Biochemist: The target is a Csy4-family CRISPR-associated protein from Pasteurellaceae: MSELTHYIELKAIPQVDILQTDVIAHGLQILHKFLPLYQGQIGLSFPAYGLGRTLGGIIRVFGNEQHCTQIKTQLIGEGLQDYVLITSVTPVPEEIVEYHRYQRVHRKGQSAIRRTEKFLTQQGKWTEDVRKEMLIHQQNQKTFPHVKLKSSSTKQHFVLAIRQFRLAEPASGLFNAYGLSQVATVPHF

The starting minibinder is: SNYTDAQSDSRLADYLYYAKEYDKYEAMEDAGTLTEQQQREFLVVLEAYYAAQKRWDDVLDDFEANQ

Co-folded model of the target and the binder:
Amino acid sequence: MSELTHYIELKAIPQVDILQTDVIAHGLQILHKFLPLYQGQIGLSFPAYGLGRTLGGIIRVFGNEQHCTQIKTQLIGEGLQDYVLITSVTPVPEEIVEYHRYQRVHRKGQSAIRRTEKFLTQQGKWTEDVRKEMLIHQQNQKTFPHVKLKSSSTKQHFVLAIRQFRLAEPASGLFNAYGLSQVATVPHF
Amino acid sequence: SNYTDAQSDSRLADYLYYAKEYDKYEAMEDAGTLTEQQQREFLVVLEAYYAAQKRWDDVLDDFEANQ
Repeated sequence: MSELTHYIELKAIPQVDILQTDVIAHGLQILHKFLPLYQGQIGLSFPAYGLGRTLGGIIRVFGNEQHCTQIKTQLIGEGLQDYVLITSVTPVPEEIVEYHRYQRVHRKGQSAIRRTEKFLTQQGKWTEDVRKEMLIHQQNQKTFPHVKLKSSSTKQHFVLAIRQFRLAEPASGLFNAYGLSQVATVPHF
Repeated sequence: SNYTDAQSDSRLADYLYYAKEYDKYEAMEDAGTLTEQQQREFLVVLEAYYAAQKRWDDVLDDFEANQ
């Protein structure tokens, strides 16, 4: 990514009474306060993604040098250094051969098969063929690492589930307010 | 309902089709056998799957709102 030239890392500090996943959720919650200011130009990665079926204990924040410097100052202003080690602003290495996309997974709470069965049964259209096709898809469904967050606008808790894609080629695009994208990649190293 | 029978049938058919395509590419990713071309194809399939899922969810949401 031509605009993702630098990064900082937020490394969870081991603490007796606080779970690593709670520290990462806190970091994401604070990042969400500031990332919209950068107009989609800040991407996140999780270098330890999937360890113990979690996001891991590291958030890597990508942007240009100025953006990474500003974000670091903002995070320190929120006191995040009490929970994470915030590394120096560091150039992305030149020889990148692997790229990751981190994409939010949205779920409705009920499985698609239960909802579809209810609809089609009332229509008189629920068949063994549809049931079998949907059961195969349901059996193939994965769970993904997630954290619980609180929406600043609604004050409601929700689950942010994140899927990692490993790609040989980069893709440009914008990142959302959580630094995730359905298109854009971050370098992996 | 905001959907005719033809509309809901079409949306379900699309969802089932792209669910199969999505599962196929998922299995290749899990096995580590995706080529670079197949990685690009998977991104297209993923977009189509999420779009089909949303269009089918809209039918279900409409049905449930009228319960």

Structural biologist: Every structure and outcome here comes from a computed prediction of the interface, not from measurement.

Biochemist: Binder E36 sits near the like charge of target E169. What does E36→K do to the strength of the complex?

Structural biologist: Nothing notable is predicted. K36 rests against E169 and forms a salt bridge, while binder K20 loses its bridge to target E133. The gain and loss may cancel.

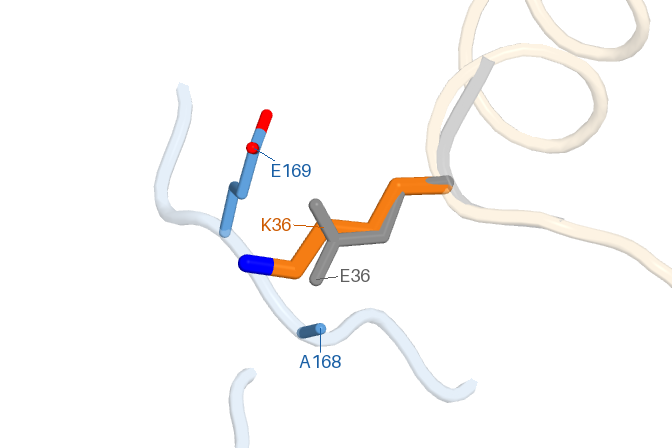
E36→K is shown with the old side chain in gray, the new one in orange, and target A168 and E169 in blue. Throughout, dashed lines are the polar contacts of just the one model drawn; the discussion ignores those that don't recur across predictions.

Biochemist: Binder L16, in the first helix, lies against target E133. Does L16→I disrupt association with the target?

Structural biologist: No, predicted association is unaffected. Isoleucine keeps that contact, and binder L43 now meets target F165. The two similarly sized hydrophobic side chains seem interchangeable here.

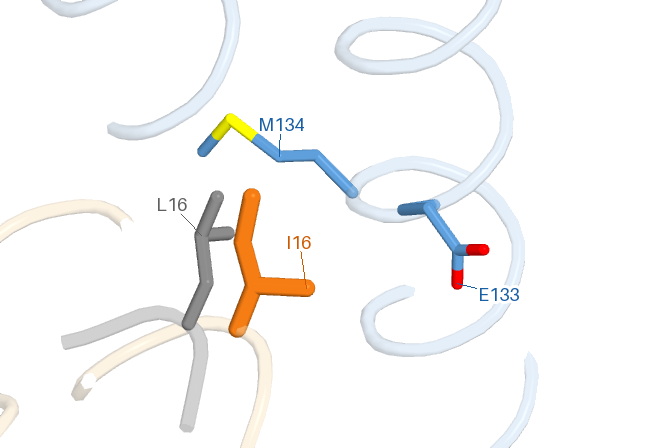
L16→I is shown beside target E133 and M134.

Biochemist: Binder Y22 contacts target H137 and hydrogen-bonds to R163, while binder L43 grazes target R101. Is Y22→F + L43→K a stronger binder than the running best?

Structural biologist: No, it is predicted to be equivalent. F22 only brushes its former partners, and K43 just reaches target Q182. New contacts may compensate: binder E29 with target F165, and binder Y50 with target V105.

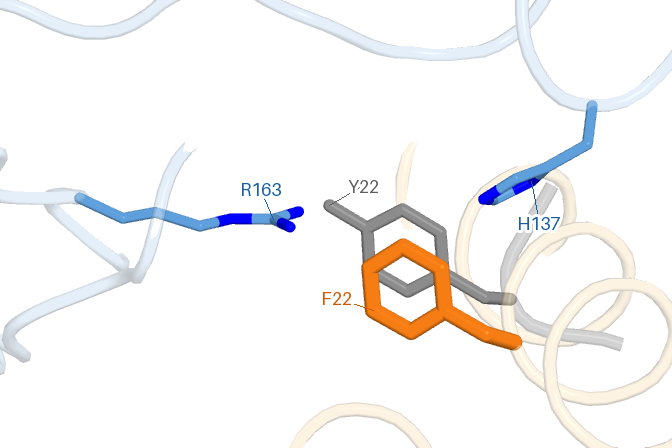
Y22→F is shown with target H137 and R163.

Biochemist: Binder E36 is near target E169, and binder D61 forms a salt bridge with target R115. What does E36→R + D61→L do to the strength of the complex?

Structural biologist: Its modelled strength hardly moves. R36 pairs with E169, while L61 has little contact with R115. One bridge may offset the other, or neither may matter much.

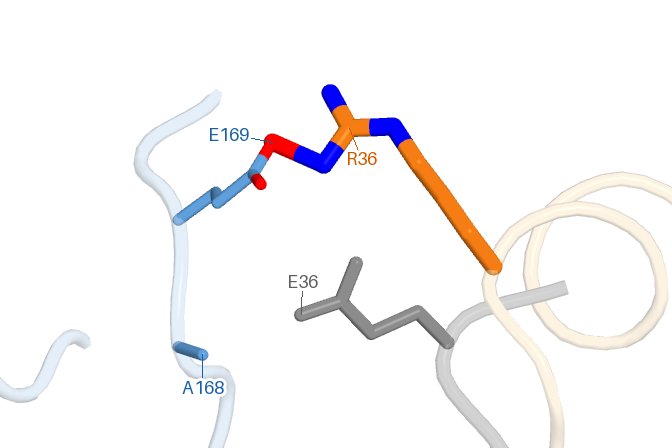
E36→R is shown near target A168 and E169.

Biochemist: Does E36→A, which removes the binder's acid beside target E169, disrupt association?

Structural biologist: No, association is expected to be unchanged. Alanine makes no lasting contact with the target, so relieving that repulsion appears insufficient by itself.

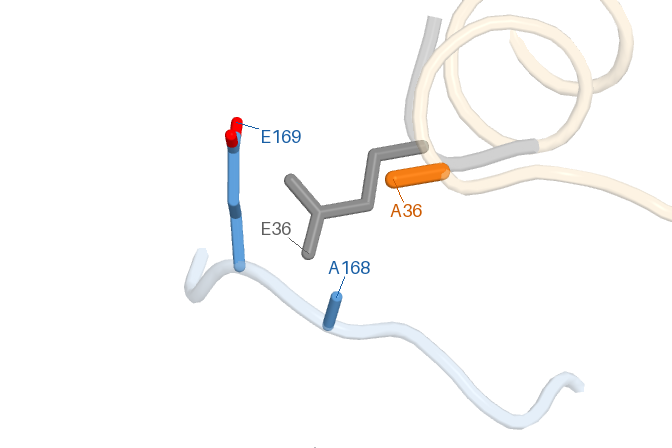
E36→A is shown with target A168 and E169.

Biochemist: Binder F63, late in the second helix, nestles against target K118, F119 and Q122. Is the F63→E candidate stronger than the running best?

Structural biologist: No, computed binding is equivalent. Glutamate keeps only the F119 contact, and binder D57 loses its salt bridge to target R115. The aromatic ring seems dispensable.

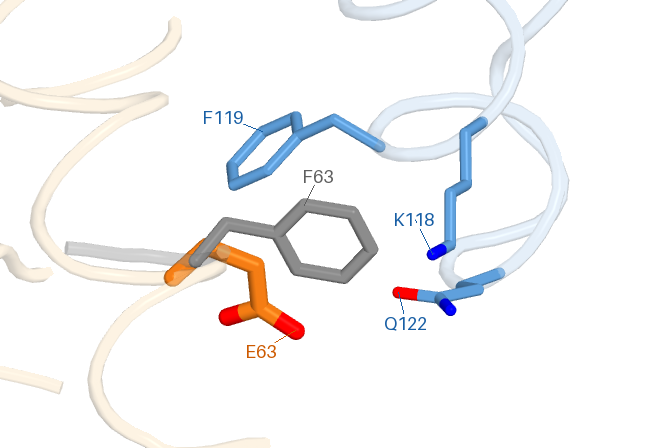
F63→E is shown beside target K118, F119 and Q122.

Biochemist: Binder S8 also touches target F119. What does S8→V do to the strength of the complex?

Structural biologist: Little, according to the prediction. Valine still touches F119, and binder D5 gains a salt bridge to target K125. A more hydrophobic side chain apparently adds little at this spot.

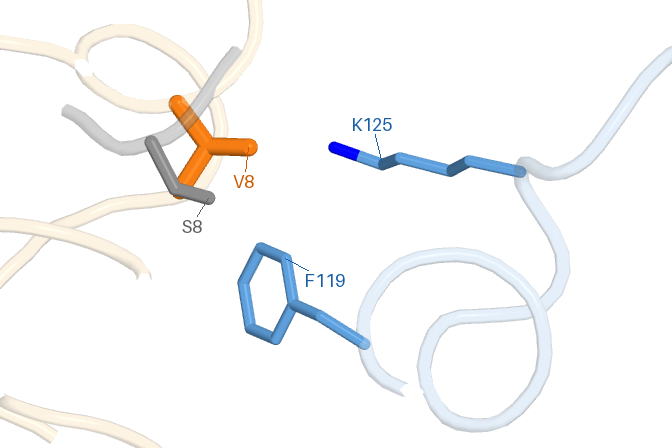
S8→V is shown with target F119 and K125.

Biochemist: Does D61→Y, replacing a binder acid paired with target R115, disrupt association?

Structural biologist: No, modelled association holds steady. Tyrosine loses the bridge and merely skims R115. Binder D57 and E64 also pair with that arginine in the running best, which may make D61 redundant.

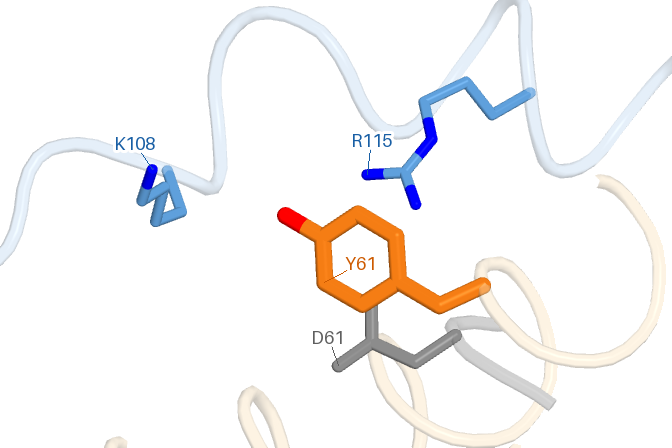
D61→Y is shown near target K108 and R115.

Biochemist: Binder D23 sits against target H137 and N140 and hydrogen-bonds to both. Is D23→A stronger than the running best?

Structural biologist: No, it is predicted to be weaker. Alanine still touches N140 but loses both hydrogen bonds and the H137 contact. The carboxylate probably anchors the binder to this target helix in a way a methyl group cannot.

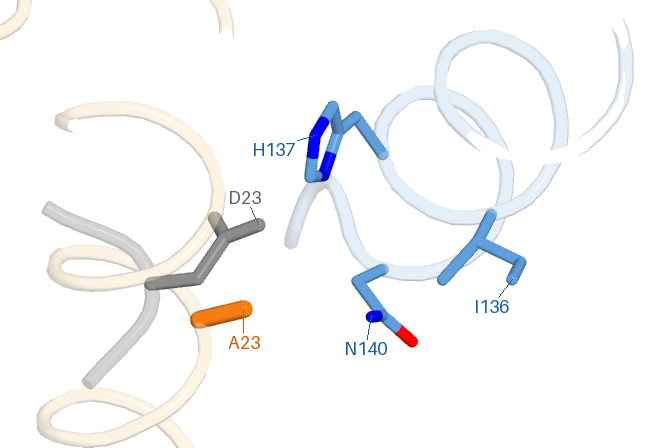
D23→A is shown with target I136, H137 and N140.

Biochemist: Binder E47 makes only glancing contact with target Q182. What does E47→A do to the strength of the complex?

Structural biologist: No notable change is computed. A47 has no consistent target partner, and binder L16 slips off target E133. The glutamate was probably contributing little.

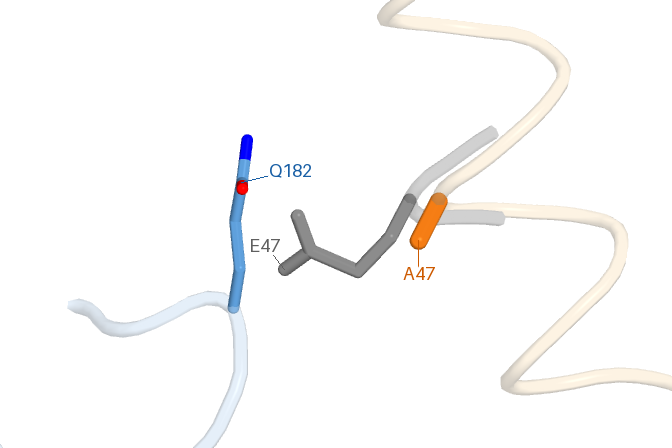
E47→A is shown beside target Q182.

Biochemist: Binder Y22 touches target H137 and hydrogen-bonds to R163. Does Y22→F on its own disrupt association?

Structural biologist: No, association is predicted to be unaffected. Without the hydroxyl, the hydrogen bond goes and the ring scarcely meets either residue. Binder E26 and E29 also engage R163 in the running best, perhaps covering the loss.

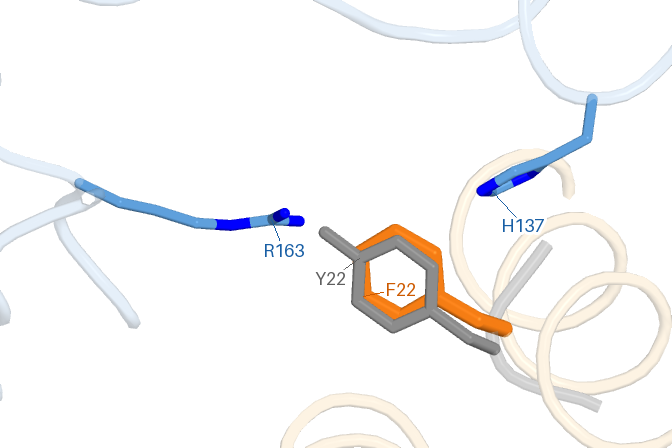
Y22→F is shown beside target H137 and R163.

Biochemist: Returning to binder F63 and its target neighbours K118, F119 and Q122, is F63→I stronger than the running best?

Structural biologist: No, expected binding is about the same. Isoleucine retains only F119, while binder L16 shifts from target E133 to V130. A smaller side chain seems sufficient here.

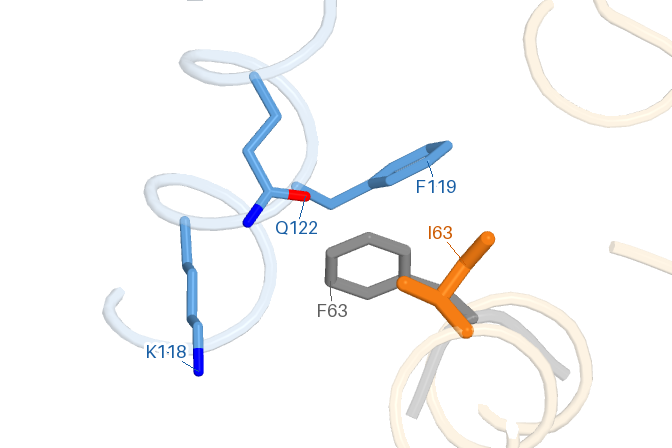
F63→I is shown with target K118, F119 and Q122.

Biochemist: Binder S8 and F63 share target F119, with F63 also reaching K118 and Q122. What does S8→K + F63→H do to the strength of the complex?

Structural biologist: Nothing appreciable in the prediction, so the starting design remains the running best. Both new residues touch F119, and H63 hydrogen-bonds to Q122. Both positions appear to tolerate polar side chains.

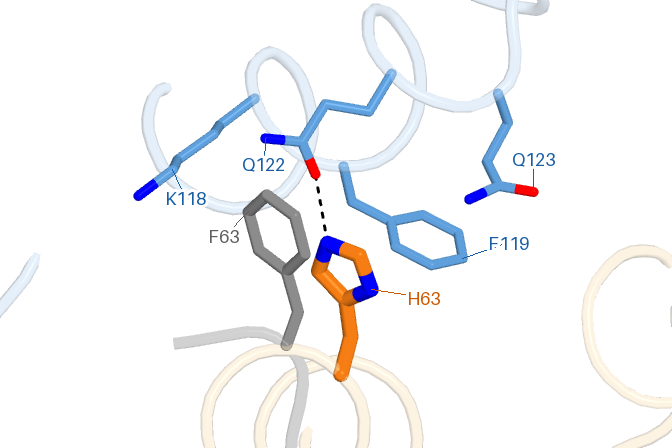
F63→H is shown near target K118, F119, Q122 and Q123.

Biochemist: Binder E26 leans on target K142 and forms salt bridges with it and R163, while binder E36 is near target E169. Does E26→D + E36→V disrupt association?

Structural biologist: No, predicted association is promoted, and this candidate becomes the running best. D26 keeps both bridges without leaning on K142, and V36 rests against E169. Binder R40 gains a bridge to E169, while binder L16 loses contact with target E133. The shorter acid may fit better, or valine may help R40 reach its partner. Since the replacements come together, neither can take the credit.

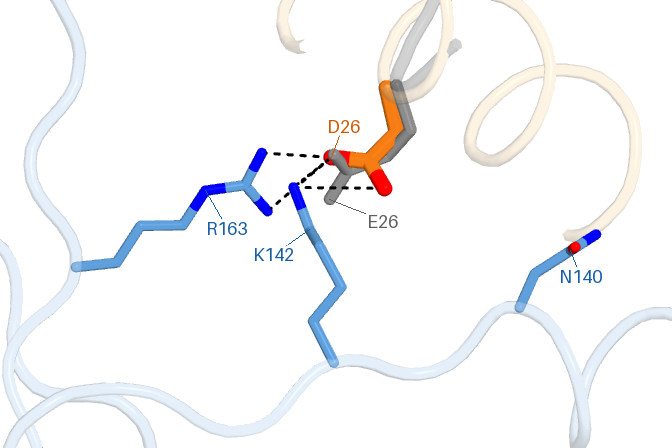
E26→D is shown with target N140, K142 and R163.

Biochemist: In that design, binder A19 touches target H137, and binder Q39 lies against target L167 and hydrogen-bonds to the A168 backbone. Is A19→T + Q39→W stronger than the running best?

Structural biologist: No, modelled binding is weaker, and neither replacement is kept. T19 still touches H137. W39 contacts target F165 and L167 but loses the backbone hydrogen bond. That loss, or crowding from either larger side chain, could be responsible.

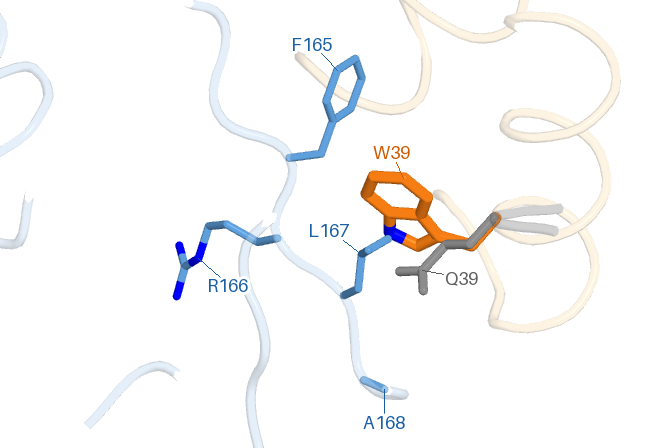
Q39→W is shown beside target F165, R166, L167 and A168.

Biochemist: Binder L46 makes a hydrophobic contact with target F165. What does L46→N do to the strength of the complex?

Structural biologist: It is predicted to strengthen it, so N46 joins D26 and V36 in the running best. Asparagine gives up F165 and hydrogen-bonds to Q103, on a target strand. A well-placed amide may be worth more than leucine's contact, perhaps because binder F42 already covers F165.

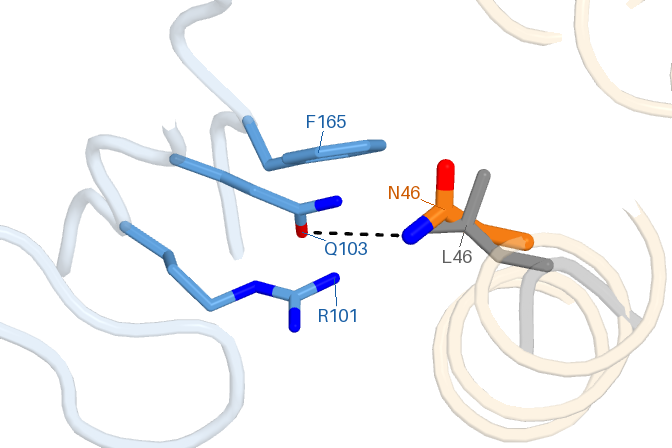
L46→N is shown with target R101, Q103 and F165.

Biochemist: Binder E47 has no stable target contact in this running best. Does E47→K disrupt association?

Structural biologist: No, computed association improves, and K47 is carried forward. Lysine lies against V183 in a target loop, with no salt bridge appearing. Its long hydrocarbon stem plausibly supplies a contact that alanine, tried in the starting design, could not.

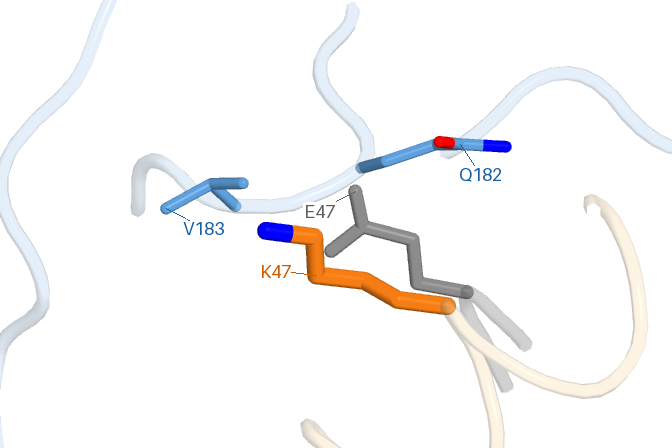
E47→K is shown near target Q182 and V183.

Biochemist: Binder F63 still sits against target K118, F119 and Q122. Is F63→W stronger than the running best?

Structural biologist: No, the two are predicted to be equivalent, so F63 stays. Tryptophan keeps those contacts and adds a hydrogen bond to Q122. The contacts don't explain why that brings no gain, though the other replacements here also change little.

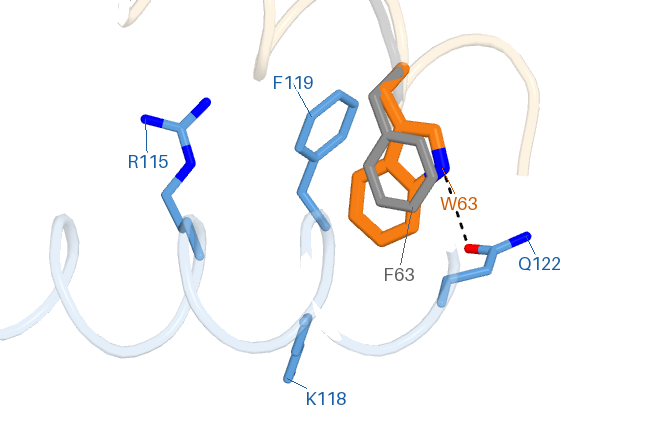
F63→W is shown with target R115, K118, F119 and Q122.

Biochemist: Which design is best overall?

Structural biologist: The one carrying E26→D + E36→V + L46→N + E47→K. It is predicted to bind far better than the start, and its interface is modelled with confidence.

Its sequence is: SNYTDAQSDSRLADYLYYAKEYDKYDAMEDAGTLTVQQQREFLVVNKAYYAAQKRWDDVLDDFEANQ

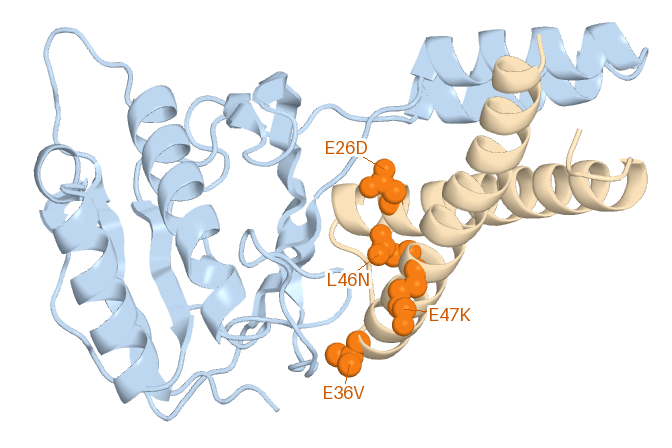
The whole final complex is shown with the target in pale blue, the binder in pale orange, and side chains that differ from the start as orange spheres.

Biochemist: What does this target want from a binder?

Structural biologist: The predictions favor well-placed polar groups. On the binder's first helix, that means D23 hydrogen-bonding to target H137 and N140. On the second, it means a small amide at 46 for target Q103, alongside a lysine at 47 long enough to lie against target V183. They also favor, as a pair, a short acid at 26 facing target K142 and R163 and valine at 36 beside target E169, where binder R40 forms a salt bridge.

The modelled interface also rests on binder F42 against target F165, binder Y49 against target H137, and binder W56, V59 and L60 around target F119. Binder D57 and E64 supply acids for target R115. None of these is varied, so their importance is inferred from contacts alone.

Binder positions 8, 16, 22, 61 and 63 tolerate the replacements tried without predicted gain, as does 36 when simply made positive or trimmed to alanine. The predictions argue against removing the hydrogen-bonding side chain at 23, and against combining threonine at 19 with tryptophan at 39, where they prefer a small alanine and a glutamine that reaches the target backbone.